# Minibinder mutations against a Chamaesiphon DEP domain-containing protein

The target was a DEP domain-containing protein from Chamaesiphon.

Target sequence: MLLKSQDVSYCQLVRQFGTTSEIVSGVNYQGNLFVRGNTYPVHQRQLAITEMRRSYLDPEPAVACLLVEDGDIATIWYEDRYILKIVEDAWDIVKYLNLAQLVNDMRSPQGVTIENRSQSFRLPYLRCFIGREAVDWMSARLSLDRQQAVALGQRLIDDNWLKNLSDRQPFLDADLFYQFCMDK

Starting binder: SKRKGVRVKPSKRYDELLDKRFEMKDELSPEEQKQILKDLDEAHKEMMAEYDKLIKRLEAEGGEGLELAEAAKRRKANKERINKFLQKD

All structures and binding effects described here were predicted by computation, and none was measured.

## N78Y

The binder with N78Y was a far weaker predicted hit than the starting design. Asn78, in binder helix 3, had rested against target Pro61 and hydrogen-bonded to the Ala62 backbone. The mutant could not be placed reliably, but a bulky ring may have been a poor fit beside this target loop.

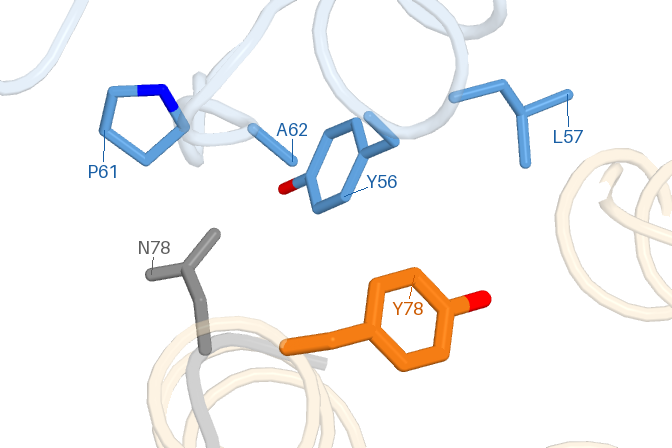
N78Y overlaid on the earlier pose, with the old side chain gray, the new one orange, and target Tyr56, Leu57, Pro61 and Ala62 blue. Dashes in these pictures mark polar contacts in a single prediction; the discussion ignores those that don't recur across predictions.

## F22Q

The F22Q form performed worse in the predictions than the starting design. Phe22, in binder helix 1, had sat among target Ile49, Met52, Arg53 and Tyr56, with a backbone-to-backbone hydrogen bond to Leu2. No dependable pose emerged for the mutant; a polar amide probably suited this largely nonpolar patch poorly.

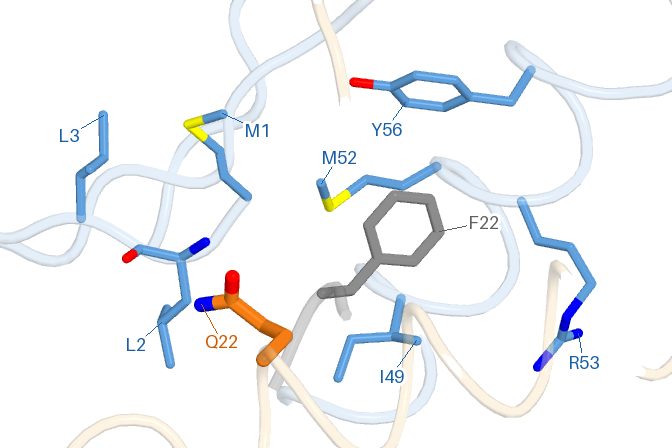
F22Q overlaid on the earlier pose, near target Leu2, Ile49, Met52, Arg53 and Tyr56.

## D19K, F22N and D89F

With D19K, F22N and D89F, the binder was expected to bind less tightly, so the starting design stayed. Binder Asp19 had formed a salt bridge with target Arg53, while the terminal Asp89 had only grazed target Tyr29 and Gln30. Charge repulsion at position 19 and another amide at 22 were plausible costs, but the pose was uncertain and the mutations' effects could not be separated.

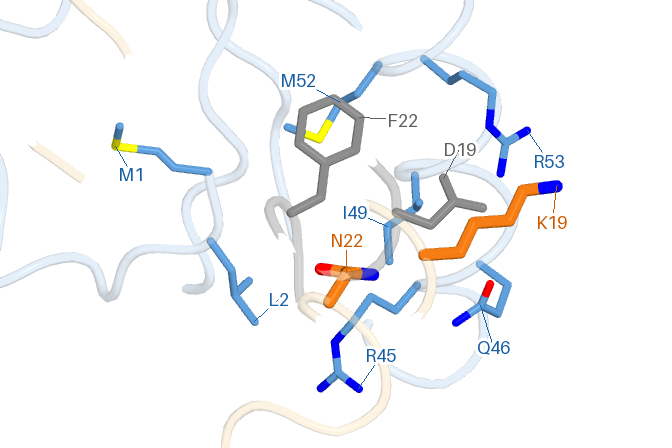
F22N and D19K overlaid on the earlier pose, near target Leu2, Ile49, Met52 and Arg53.

## F22L

The predicted effect of F22L on binding was strongly favorable, and this mutant became the working design. Binder Leu22 kept the backbone bond to target Leu2 and the packing against Ile49, Met52, Arg53 and Tyr56. Elsewhere, binder Asp89 gained a backbone hydrogen bond to target Gln30. Such similar contacts did not explain so large a gain, though a smaller nonpolar side chain may have fitted more comfortably.

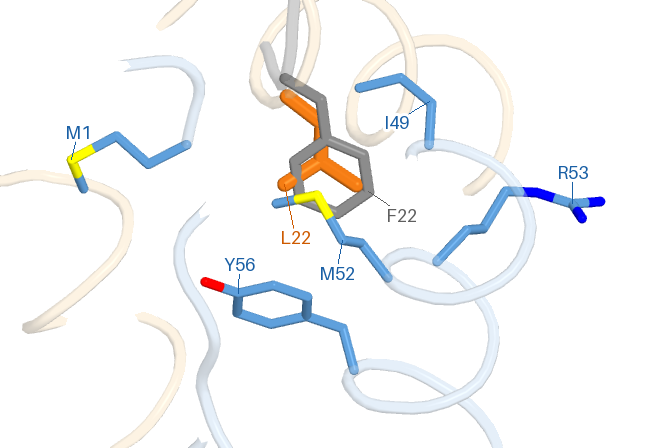
F22L among target Met1, Ile49, Met52, Arg53 and Tyr56.

## R21K, L22F and D89S

The binder bearing R21K, L22F and D89S was predicted to engage the target less tightly than the working design. Lys21 lost the arginine's contact with target Met1, which binder Ser89 now touched. Phe22 retained the packing but lacked the backbone bond to target Leu2, and binder Arg81 lost its bond to target Ala62. Undoing F22L was a likely cost, given that mutation's effect alone.

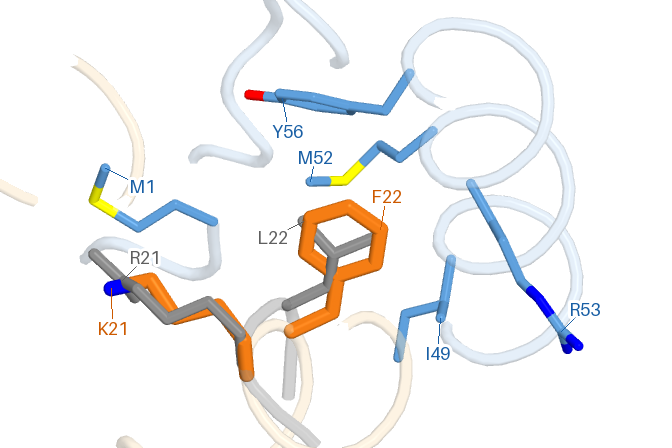
L22F and R21K beside target Met1, Ile49, Met52, Arg53 and Tyr56.

## E23V

E23V increased predicted affinity relative to the working design and was carried forward. In binder helix 1, Glu23 had hydrogen-bonded to target Gln46 and touched Ile49; valine lay against both Leu2 and Ile49, apparently a better match for those nonpolar neighbors.

Nearby, binder Asp26 gained contact with target Leu2 and a salt bridge to Arg45. Binder Lys25 left target Leu2 and the like-charged Arg45 to hydrogen-bond with Tyr29. This better charge pairing may also have helped, although binder Pro10 lost touch with target Leu57.

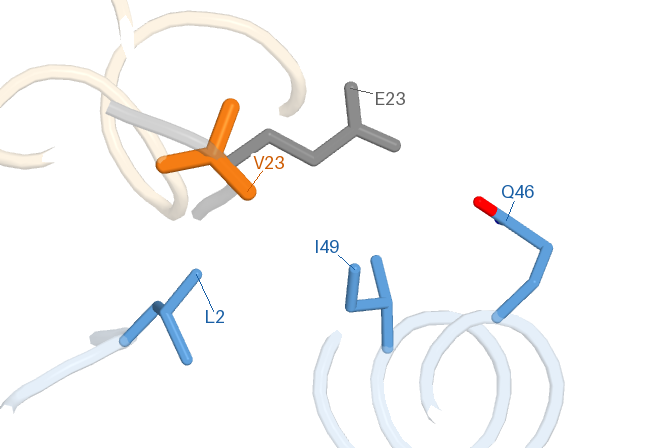
E23V beside target Leu2, Gln46 and Ile49.

## L28F, N78D and D89T

The binder with L28F, N78D and D89T was a stronger predicted hit, and all three mutations entered the working design. Loop position 28 made no lasting target contact with either residue, and binder Asp78 preserved the contacts with target Pro61 and Ala62. Thr89 kept a backbone bond to target Tyr29, lost the one to Gln30, and added packing against Met1 and Tyr29.

Binder Arg7 also gained a salt bridge to target Glu60, while helix 3 gave up a bond to the target's Tyr56 backbone and contacts with Val63 and Leu66. No single mutation could be credited.

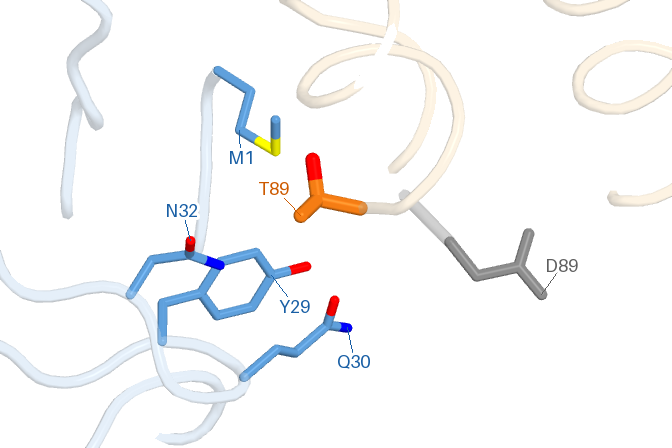
D89T beside target Met1, Tyr29, Gln30 and Asn32.

## D19L

The D19L form performed on a par with the working design in the predictions and was not kept. Leucine still leaned on target Arg53 but could not form the salt bridge, while binder Arg7 gained a bond to the backbone of target Asp58. The bridge from position 19 therefore seemed dispensable.

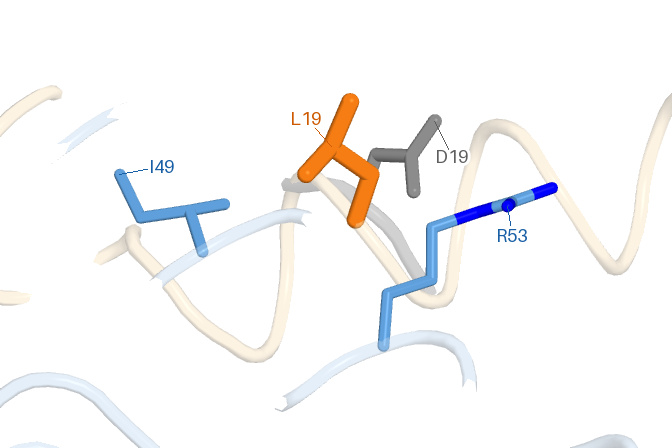
D19L beside target Ile49 and Arg53.

## D26F

With D26F, the binder was expected to bind about as tightly as the working design, which stayed unchanged. The ring, in helix 1, gave up the salt bridge to target Arg45 and spread across Leu2, Leu3 and Lys4. Binder Lys88 gained hydrogen bonds to target Gln30 and Asn32, while binder Thr89 lost its packing. These changes may have cancelled out.

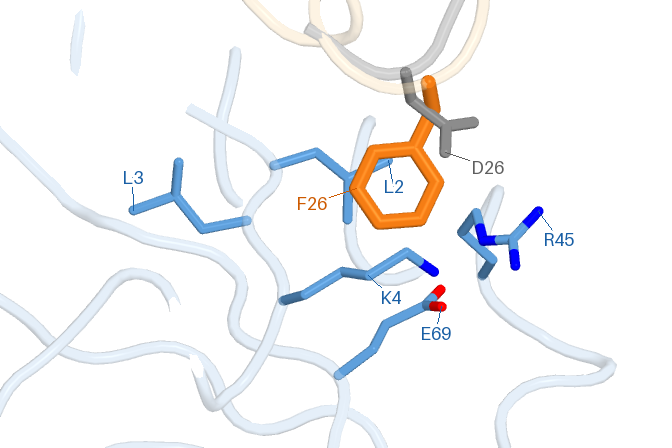
D26F near target Leu2, Leu3, Lys4 and Arg45.

## D26L

The computed effect of D26L on binding was about neutral, and Asp26 stayed in the working design. Leucine touched target Leu2 and Arg45, apparently trading a salt bridge for packing of similar worth. Binder Lys88 gained a bond to target Asn32, whereas binder Val23 and Thr89 lost packing contacts.

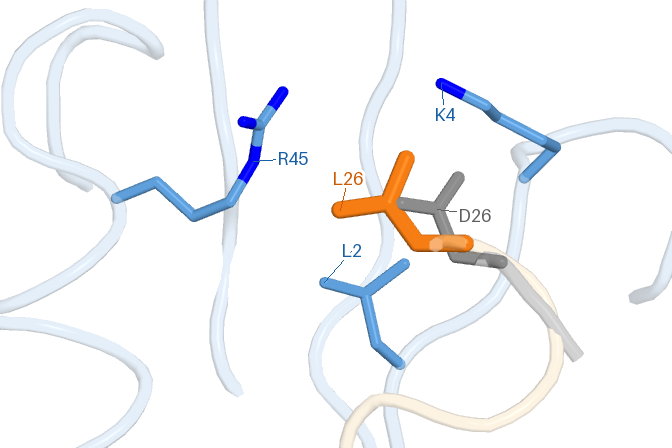
D26L near target Leu2, Lys4 and Arg45.

## R21L, R75N and R81M

The binder bearing R21L, R75N and R81M was predicted to engage the target far less tightly than the working design. In helix 3, Arg75 had paired with target Glu60, and Arg81 with target Glu79 and the Ala62 backbone. Asn75 only brushed target Leu57, and neither Met81 nor Leu21 of the binder held a steady contact.

The pose shifted: binder Arg7 switched from target Glu60 to Asp58, and binder Leu22 left target Met52 and Arg53. Losing the charge pairs probably mattered, though neither was tested alone.

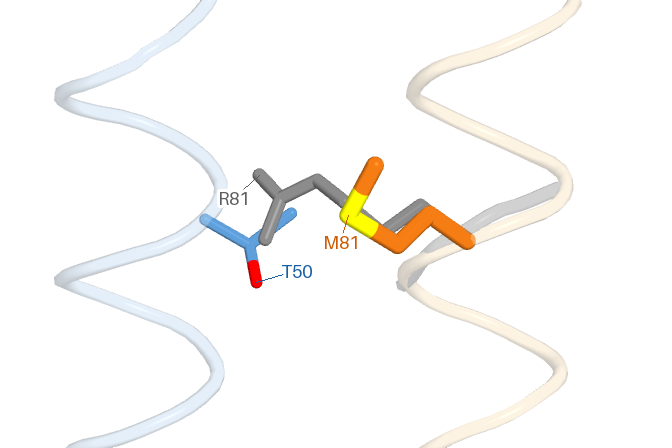
R81M with the old binder overlaid on the new pose and target Thr50 drawn.

## L22W, K25M and F85V

Together, L22W, K25M and F85V sharply decreased predicted affinity relative to the working design. Binder Trp22 kept leucine's contacts, but Met25 lost the hydrogen bond to target Tyr29, and binder Asp26 parted from target Leu2 and Arg45. Phe85, in helix 3, had spanned target Met1, Asn32, Phe34, Tyr56 and Ala64; valine reached only Ala64. Too little bulk at 85 and too much at 22 could both have contributed.

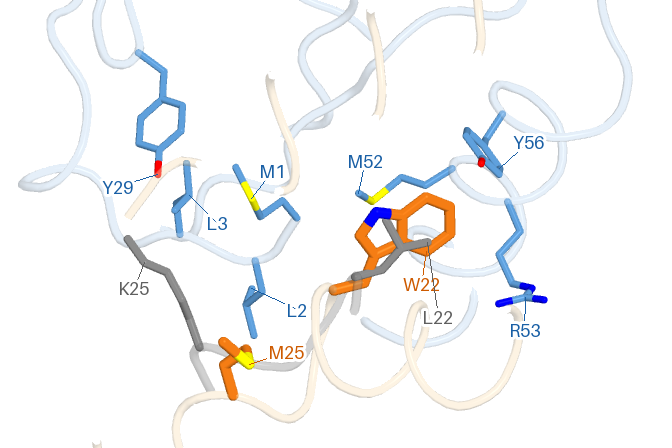
L22W and K25M near target Met1, Leu2, Tyr29, Met52, Arg53 and Tyr56.

## R21K

The binder with R21K was a predicted hit comparable to the working design and was not adopted. Lysine only skimmed target Met1, where arginine had packed. That contact seemed to matter little, suggesting that the earlier losses involving position 21 arose mainly from the accompanying mutations.

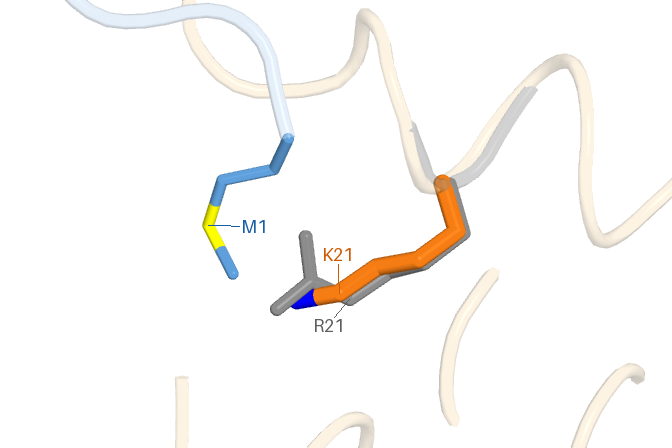
R21K beside target Met1.

## K88S

The K88S form was predicted to perform about as well as the working design, which kept its lysine. Both side chains, at the end of helix 3, made only glancing contact with target Gln30, so there was probably little to lose.

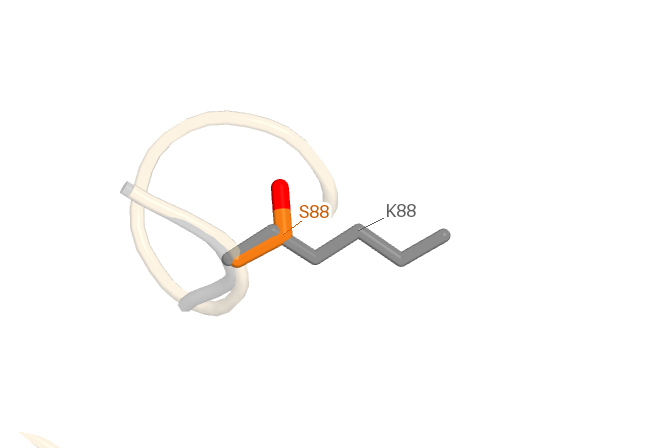
K88S, with no target residue near enough to draw.

## L22W

With L22W alone, the binder was expected to bind far less tightly than the working design. Tryptophan kept the backbone bond to target Leu2 and touched Met1, Ile49 and Met52, but lost Arg53 and Tyr56. Binder Leu18 also left target Leu57, while binder Arg7 and Arg75 lost contacts with target Glu60 and gained bonds to nearby target backbone. The large indole may have disturbed the seating of both contacting helices.

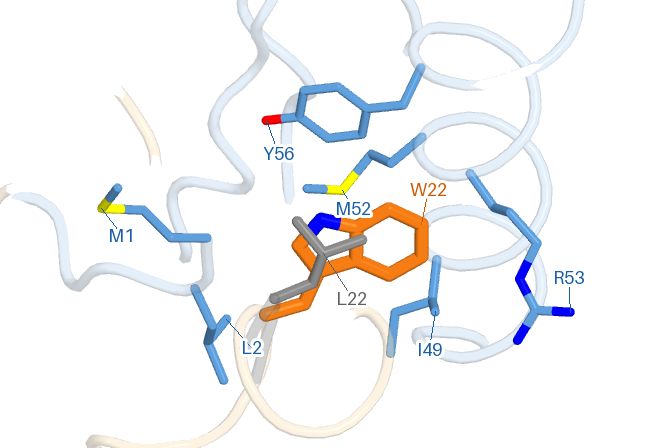
L22W among target Met1, Leu2, Ile49, Met52, Arg53 and Tyr56.

## D78K

The predicted effect of D78K on binding was unfavorable, and the working design kept Asp78. Lysine formed a salt bridge with target Glu60 but gave up Pro61 and the Ala62 backbone bond. Binder Arg7 and Asp26 lost their salt bridges, and new contacts with target Tyr56 and Leu57 evidently did not compensate. Together with N78Y, this suggested that the target loop suited a short polar side chain.

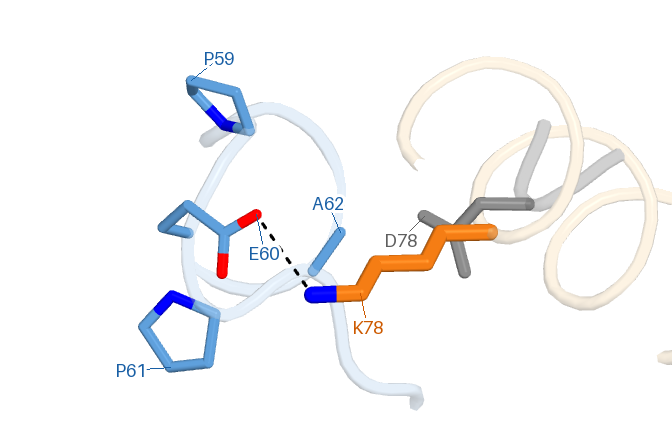
D78K beside target Pro59, Glu60, Pro61 and Ala62.

## K88Q

The binder bearing K88Q was predicted to engage the target about as tightly as the working design and was not kept. Like lysine and serine, glutamine scarcely reached target Gln30, consistent with a peripheral position.

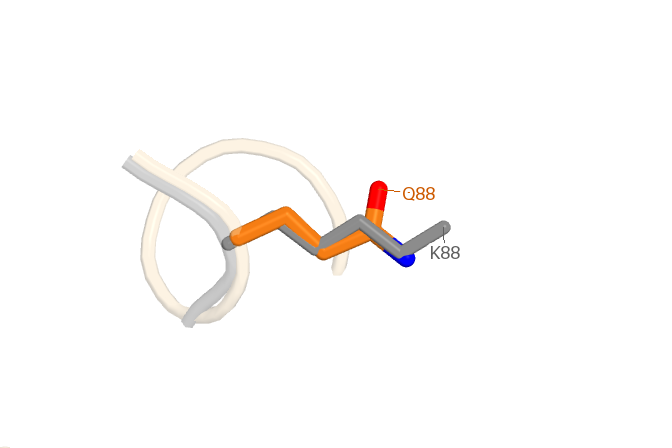
K88Q, with no target residue close enough to show.

## The final design and what the predictions favored

The best design carried F22L, E23V, L28F, N78D and D89T. It was predicted to bind far better than the start, with a confidently modelled interface.

Final binder: SKRKGVRVKPSKRYDELLDKRLVMKDEFSPEEQKQILKDLDEAHKEMMAEYDKLIKRLEAEGGEGLELAEAAKRRKADKERINKFLQKT

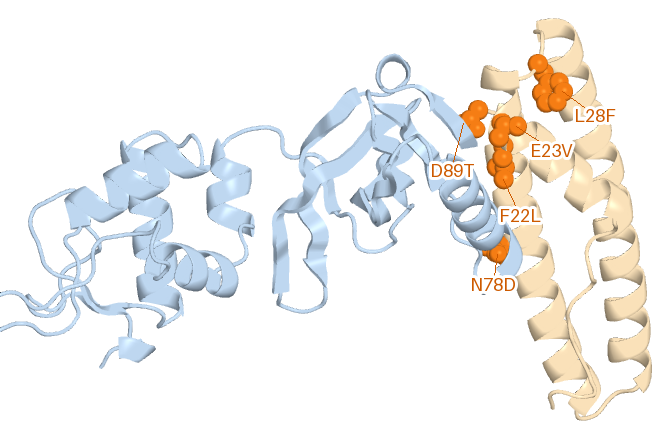
The final complex, with the target pale blue, the binder pale orange and the side chains changed from the start as orange spheres.

On binder helix 1, the predictions favored a medium-sized nonpolar residue at position 22, facing target Met1, Met52, Arg53 and Tyr56, with its backbone bonded to Leu2. Leucine did far better than phenylalanine or tryptophan, and mutants with amides there fared poorly. Valine was preferred to glutamate at 23, beside target Leu2.

On helix 3, they favored aspartate or asparagine at 78, bonded to the target's Ala62 backbone, and disfavored tyrosine and lysine. Binder Arg75 and Arg81, paired with target Glu60 and Glu79, looked worth preserving, as did the large ring of binder Phe85, though these were changed only alongside other mutations. Binder Ile82 and Leu86 added nonpolar packing on target Tyr56 but were never varied. Binder positions 19, 21, 26 and 88 tolerated the single mutations tried, without predicted gain.